# Fitting a nanobody to a nucleotidyltransferase domain

The surface our nanobody covers has two characters. A helix offers a cluster of aromatic side chains, while a neighbouring strand and loop carry several aspartates. It belongs to a polymerase beta nucleotidyltransferase domain-containing protein from Anaerolineae.

Here is the target: MSIDIKAAKKSFVARQQKRFEQQETIRIAVLDKVRKAIPAIVARYADVEAVYLFGSILRPGAFTYDSDIDVAVEKISAEEYFRLWQDLETALPDWAIDLRDLPPDTNFTRQIYRTGEKIYGG

And here is the starting nanobody: QVQLQESGGGLVQAGGSLRLSCAASGHVKRMLNAGWFRQAPGKEREFVGAIWWSGITISYADSVKDRFTISRDNAKNTVYLEMNNLKPEDTAVYYCAARVKVIKSGGKLRSLFYWGQGTQVTVSS

Computed backbone of the complex, before any changes:
Amino acid sequence: MSIDIKAAKKSFVARQQKRFEQQETIRIAVLDKVRKAIPAIVARYADVEAVYLFGSILRPGAFTYDSDIDVAVEKISAEEYFRLWQDLETALPDWAIDLRDLPPDTNFTRQIYRTGEKIYGG
Amino acid sequence: QVQLQESGGGLVQAGGSLRLSCAASGHVKRMLNAGWFRQAPGKEREFVGAIWWSGITISYADSVKDRFTISRDNAKNTVYLEMNNLKPEDTAVYYCAARVKVIKSGGKLRSLFYWGQGTQVTVSS
């Protein structure tokens, strides 16, 4: 009984570690891709002041294959918002994009400034 | 399965009015930012206007400003385009697009973008 239980626990832990490592490989690869692709796209948008990544893509162990890529944009018009959304979907077809604007003086915007990763702008 | 469906298109004489609707259906928590686009034959799809989920920010293309009005009914998960003083150059297929908070398996919420199927608006002189 004790040996069989120990072997089962070891096997369970090993499978969990392998799934974590596989997920982390994906997260790191996607993070590297978006750090390059998103700024290249946003550069065509003259009024955009900054772009941040946020959410699970920034957290080890939190990003899975059905996670969103969470993107926040500072200073974007309504027309540019939907156009940028379309451009991002075209460039990153394997991932759902959650595109958020950053209205001034909101708790969301303050949280993004505090914890987000700026990938575009000064 | 979540879908956006436009309705209210049709044939109208120049100077007339139409009201388009775009309703989100399926396992939908709420419709968020939404926009209207149109595509005339042989032309690229162009922006018409948009409304934020808060309802405060509304934007229009210059060509339709002062003639078109966007509004929303959050209880019905519906966005409207009221078109007045229609001109033949407004003839197009009108599409809505929206970011929608959807309910996935297990009650998990996701924000996803959808396009509608389009509704034809034809303005005769």

All the structures and binding outcomes we discuss come from computation, not measurement. Numbering runs sequentially along each chain, without an antibody scheme.

At the start, the binder's framework residues F37 and F47 rest on the target helix, the first at F82 and the second at A78 and E79. Binder N33, W52 and F113, one from each CDR, gather around target Y81. The CDR3 arginines R99 and R110 pair with target D98 and D68, respectively. Each design is made from the current lead and compared with it.

## S54V and F113L

Binder S54, in CDR2, has no lasting contact with the target. F113, in CDR3, lies against target Y81, F82 and W85. We change both.

The pair is expected to enhance affinity greatly, and this design becomes the current lead. V54 still finds no regular partner, while L113 sits against target F82, W85 and Q86. Leucine may fit this stretch of helix better than a rigid ring, but this design alone cannot divide the credit.

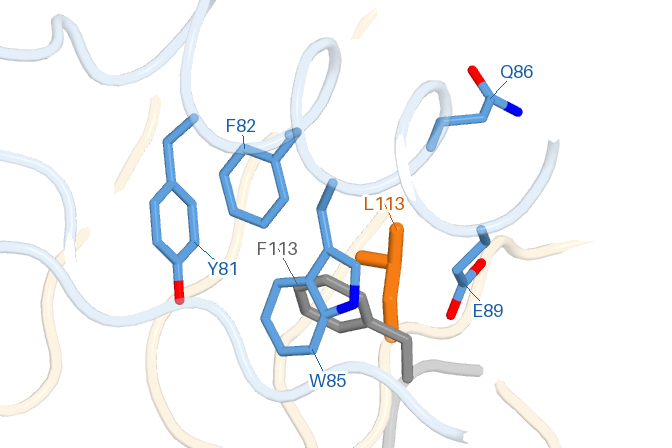
F113L beside target Y81, F82, W85 and Q86, with the old side chain gray, the new one orange and target residues blue. Throughout, dashed lines are the polar contacts of just the one model drawn; some don't hold up in repeat predictions, and the text doesn't count them.

## R110S and L113E

Binder R110 forms a salt bridge with target D68, hydrogen-bonds to the backbone of D66 and touches A96. Binder L113 covers target F82, W85 and Q86.

Together these mutations are predicted to be very harmful, so we keep the current lead. The binder can no longer be placed reliably. Plausibly, serine cannot reach the acidic loop, and glutamate brings a charge to a surface better suited to hydrocarbon.

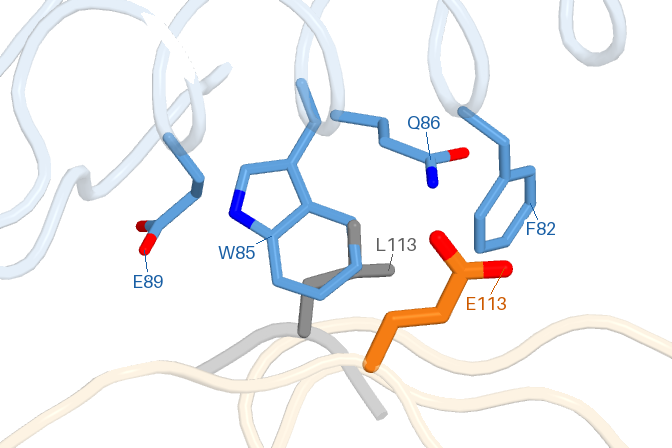
L113E with target F82, W85, Q86 and E89.

## R99A and L113S

Now take binder R99, which leans on target W85 and pairs with D98, despite the nearby positive charge of target R100. It changes along with L113, our contact to the helix.

We expect this combination to reduce affinity sharply, and we drop it. No dependable arrangement of the complex emerges. Shortening both side chains probably uncovers target W85 and sacrifices a salt bridge.

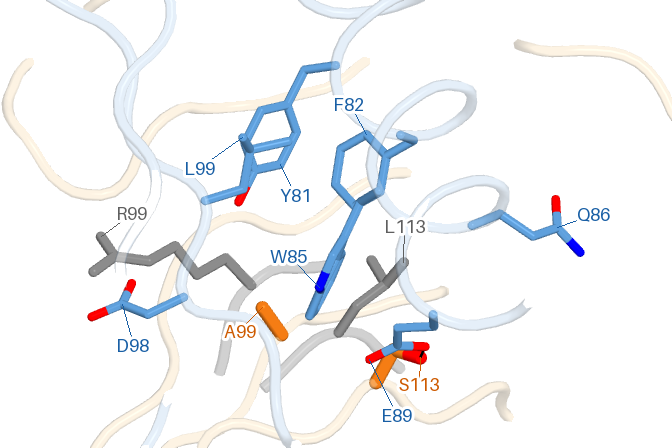
R99A and L113S near target F82, W85 and D98.

## A98T

Binder A98, at the start of CDR3, only grazes target F82. Threonine adds a methyl group and a hydroxyl.

That small addition is predicted to be highly harmful, and alanine stays. T98 still just grazes F82, but binder W52 loses its contact with that residue, and binder R110 leaves target A96. Perhaps the branched side chain disturbs how the loops are seated.

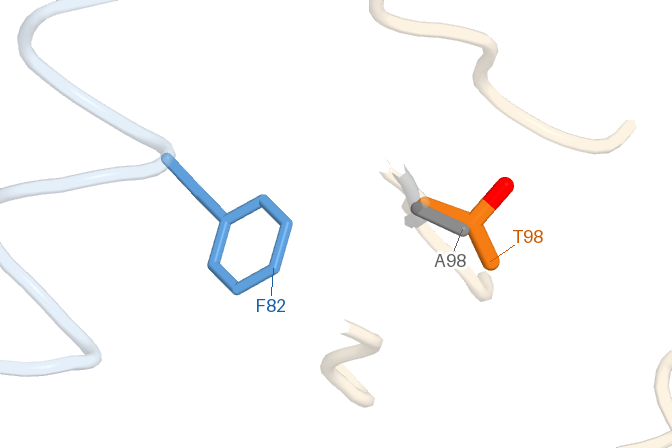
A98T next to target F82.

## S111L and L113M

In CDR3, S111 brushes target W85, I97 and D98, while L113 rests on target F82, W85 and Q86. Both replacements are hydrophobic.

The expected result is greatly reduced affinity, and neither is kept. The binder's position is too uncertain for us to read new contacts. Leucine might crowd position 111, or methionine might fit position 113 less well.

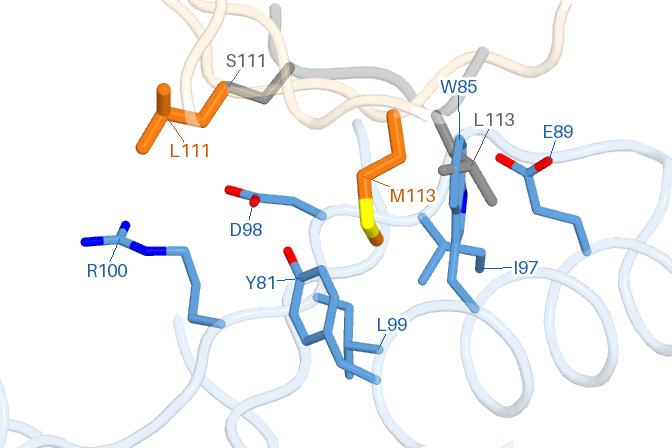
S111L and L113M among target Y81, W85, I97 and D98.

## A34V

We move to CDR1, where binder A34 makes only glancing contact with target F82.

Valine is predicted to be helpful, and it joins V54 and L113 in the current lead. Its own contact with F82 remains marginal, although binder R99 now lies against target R100. The contacts do not really explain the gain; better packing within the nanobody is one possibility.

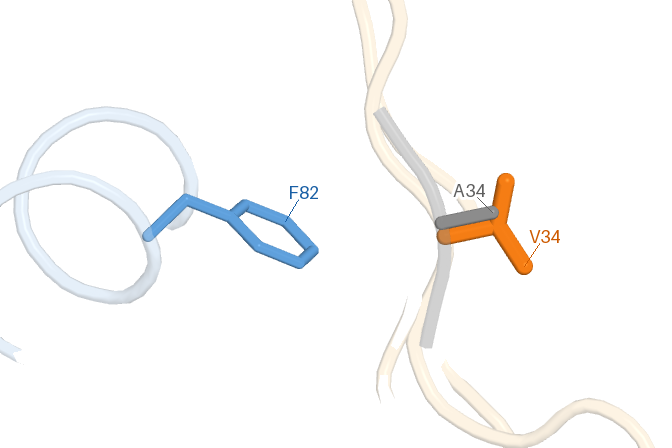
A34V next to target F82.

## R110P and L113A

Binder R110 holds the target loop at D66 and D68. In the current lead, L113 meets target F82, W85 and E89.

Replacing both is expected to reduce affinity severely, so the lead stands. We get no trustworthy picture of the complex. Proline removes a charge and restricts the backbone, and alanine removes most of a hydrophobic side chain, so either could be responsible.

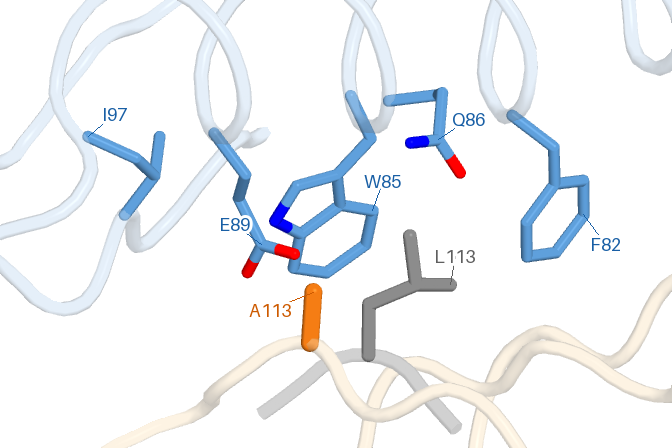
L113A facing target F82, W85, Q86 and E89.

## R99L and R110N

Here both arginines change. Binder R99 touches target W85 and R100 and pairs with D98, while binder R110 engages target D66 and D68.

This design is predicted to be very harmful to binding and is set aside. Its binding geometry is unresolved. Removing the charge near target R100 might relieve some repulsion, but losing both salt bridges probably costs much more.

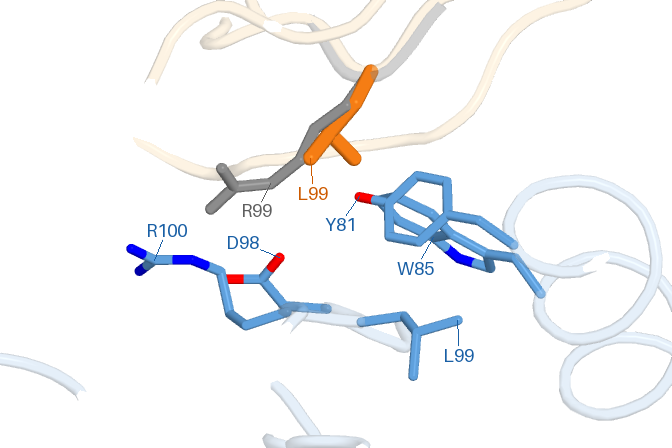
R99L, with the variant laid onto the earlier design's pose, near target W85, D98 and R100.

## G35L and S111K

Binder G35, in CDR1, is just within reach of target F82. Binder S111 lightly touches target W85, I97 and D98.

Enlarging the two is expected to reduce affinity a great deal, and we keep neither change. Lysine could in principle pair with an aspartate, but no convincing placement of the binder supports that. One or both positions may simply lack room.

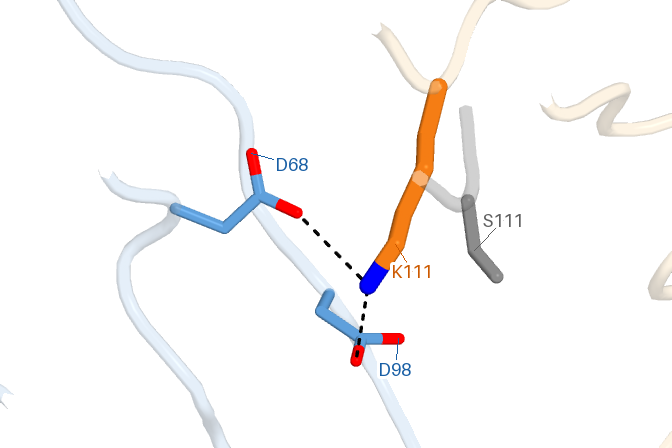
S111K with target D68 and D98.

## S59Y and L113I

Binder S59, in CDR2, skims target A78. L113, against target F82, W85 and E89, becomes its isomer.

The mutations are predicted to be strongly harmful, leaving the current lead in place. Y59 does settle onto target A78, but I113 retains only W85. Binder N33 also loses its hydrogen bond to target Y81, and binder W115 its contact with target Q86. Side-chain shape at 113 seems to matter, though the tyrosine may share the blame.

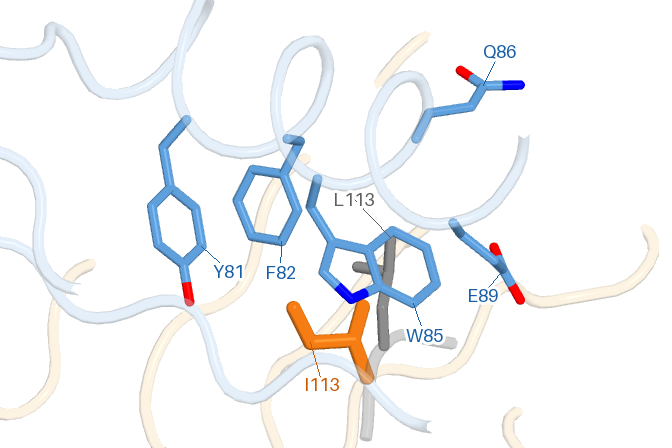
L113I beside target F82, W85, Q86 and E89.

## V34Y and G35R

These CDR1 neighbours each have only a faint contact with target F82, and both receive large side chains.

Affinity is expected to be much reduced, and the design is dropped. Y34 has no consistent target partner. R35 lies against target Y81 and W85, hydrogen-bonds to Y81 and forms a salt bridge with D98. Those contacts look attractive, but the nanobody now sits differently, which suggests that the added bulk is incompatible with the earlier fit.

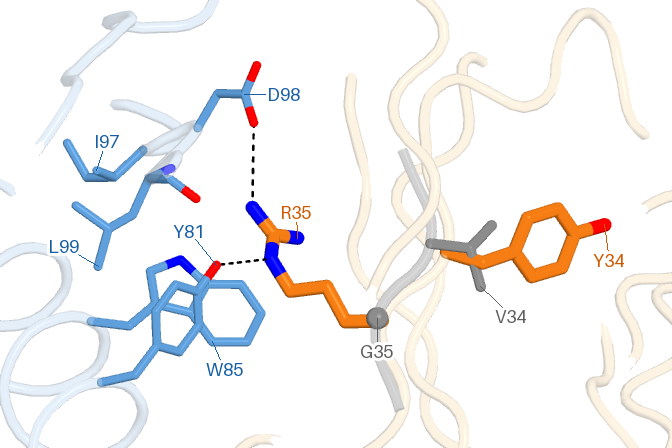
V34Y and G35R, with the old binder laid onto the new pose, near target Y81, W85 and D98.

## N33D and R110I

Binder N33 rests on target Y81 and hydrogen-bonds to it. Binder R110 supplies the links to target D66 and D68.

This pair, too, is predicted to be very harmful and is not carried forward. D33 keeps the hydrogen bond, but I110 hardly reaches D68. Binder K104 gains a salt bridge to target D66, while binder W52 loses target F82 and D101. Adding a negative charge and removing a positive one probably suits this acidic surface poorly.

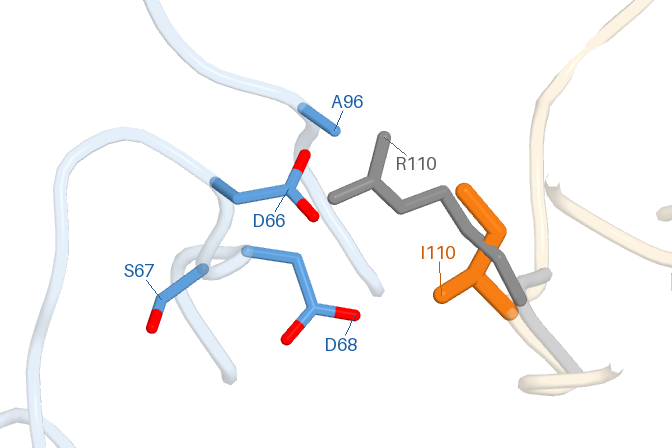
R110I beside target D66, S67, D68 and A96.

## L113F

Binder L113, touching target F82, W85 and E89, now returns to phenylalanine with nothing else changed.

The reversal is expected to reduce affinity, so leucine stays. F113 contacts target Y81, W85, D98 and L99. Binder R99 trades its packing on target W85 and R100 for a hydrogen bond to Y81, and binder N33 loses its own bond to Y81. Binder W115 gains target W85. The ring appears to rearrange its neighbours unfavourably. This isolates a predicted benefit of leucine, without telling us what S54V contributes.

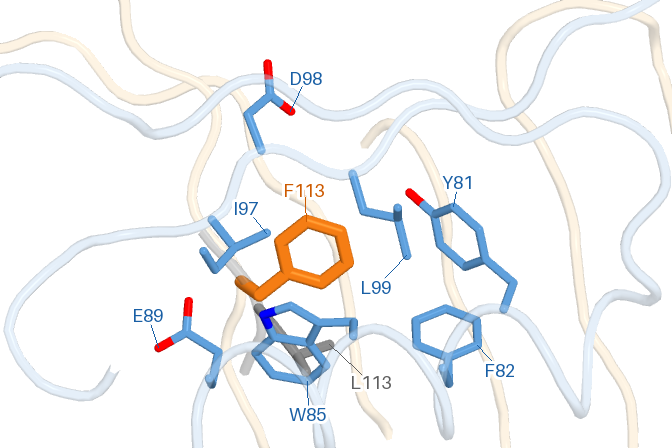
L113F among target Y81, F82, W85, D98 and L99.

## W52F and I56D

In CDR2, W52 lies against target A78, Y81, F82 and D101, and hydrogen-bonds to D101. Binder I56 has no persistent target contact.

Together the mutations are predicted to be helpful, and both enter the current lead. F52 keeps the same packing partners without the hydrogen bond, and D56 finds no regular partner. Binder N33 now hydrogen-bonds to target D101, and binder V54 reaches target P103. A smaller ring may let the loops settle closer, or aspartate may suit an exposed position; we cannot separate the two.

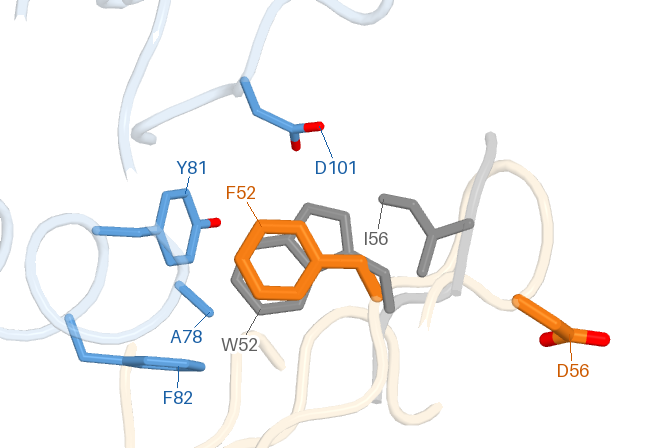
W52F and I56D with target A78, Y81, F82 and D101.

## R99K

Binder R99 lies against target W85 and R100 and pairs with D98. Lysine preserves its positive charge.

The swap is expected to reduce affinity, and arginine stays. K99 keeps target W85 and the salt bridge, and adds a hydrogen bond to the backbone of target L99. However, it stops packing against target R100 while remaining near its charge, and binder N33 loses its bond to target D101. Arginine's broad, flat end group may provide a fit that charge alone does not.

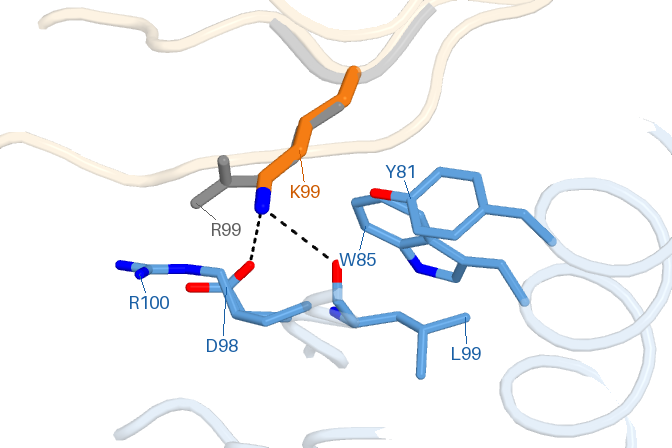
R99K near target W85, D98, L99 and R100.

## The design with A34V, W52F, S54V, I56D and F113L

The best design overall carries these five mutations, which together are expected to enhance affinity greatly over the start. Its interface is predicted with confidence.

Here is its sequence: QVQLQESGGGLVQAGGSLRLSCAASGHVKRMLNVGWFRQAPGKEREFVGAIFWVGDTISYADSVKDRFTISRDNAKNTVYLEMNNLKPEDTAVYYCAARVKVIKSGGKLRSLLYWGQGTQVTVSS

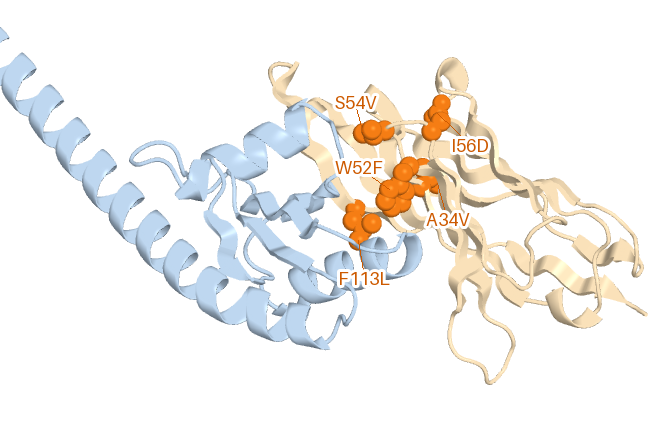
The whole final complex, with the target pale blue, the binder pale orange and the side chains that differ from the start as orange spheres.

So what does this target want? Along its helix, the predictions favor a closely fitted hydrophobic cover. Binder F37, F47 and F52 supply rings around target A78, Y81 and F82, and leucine is preferred to phenylalanine at binder position 113, against target F82 and W85. Valine is favored over alanine at 34, whereas F52 and D56 are supported only as a pair.

Along the acidic strand and loop, the predictions favor binder arginines at 99 and 110, facing target D98 and D68, and a neutral N33 that hydrogen-bonds to target Y81 and D101. The evidence for 33 and 110 comes only from paired mutations.

They argue against threonine at binder position 98 and lysine at 99, and against combinations that remove the arginines, replace L113, or put bulky side chains at G35 or S111. On this surface, a new contact appears to be worth little if it disturbs the fit around it.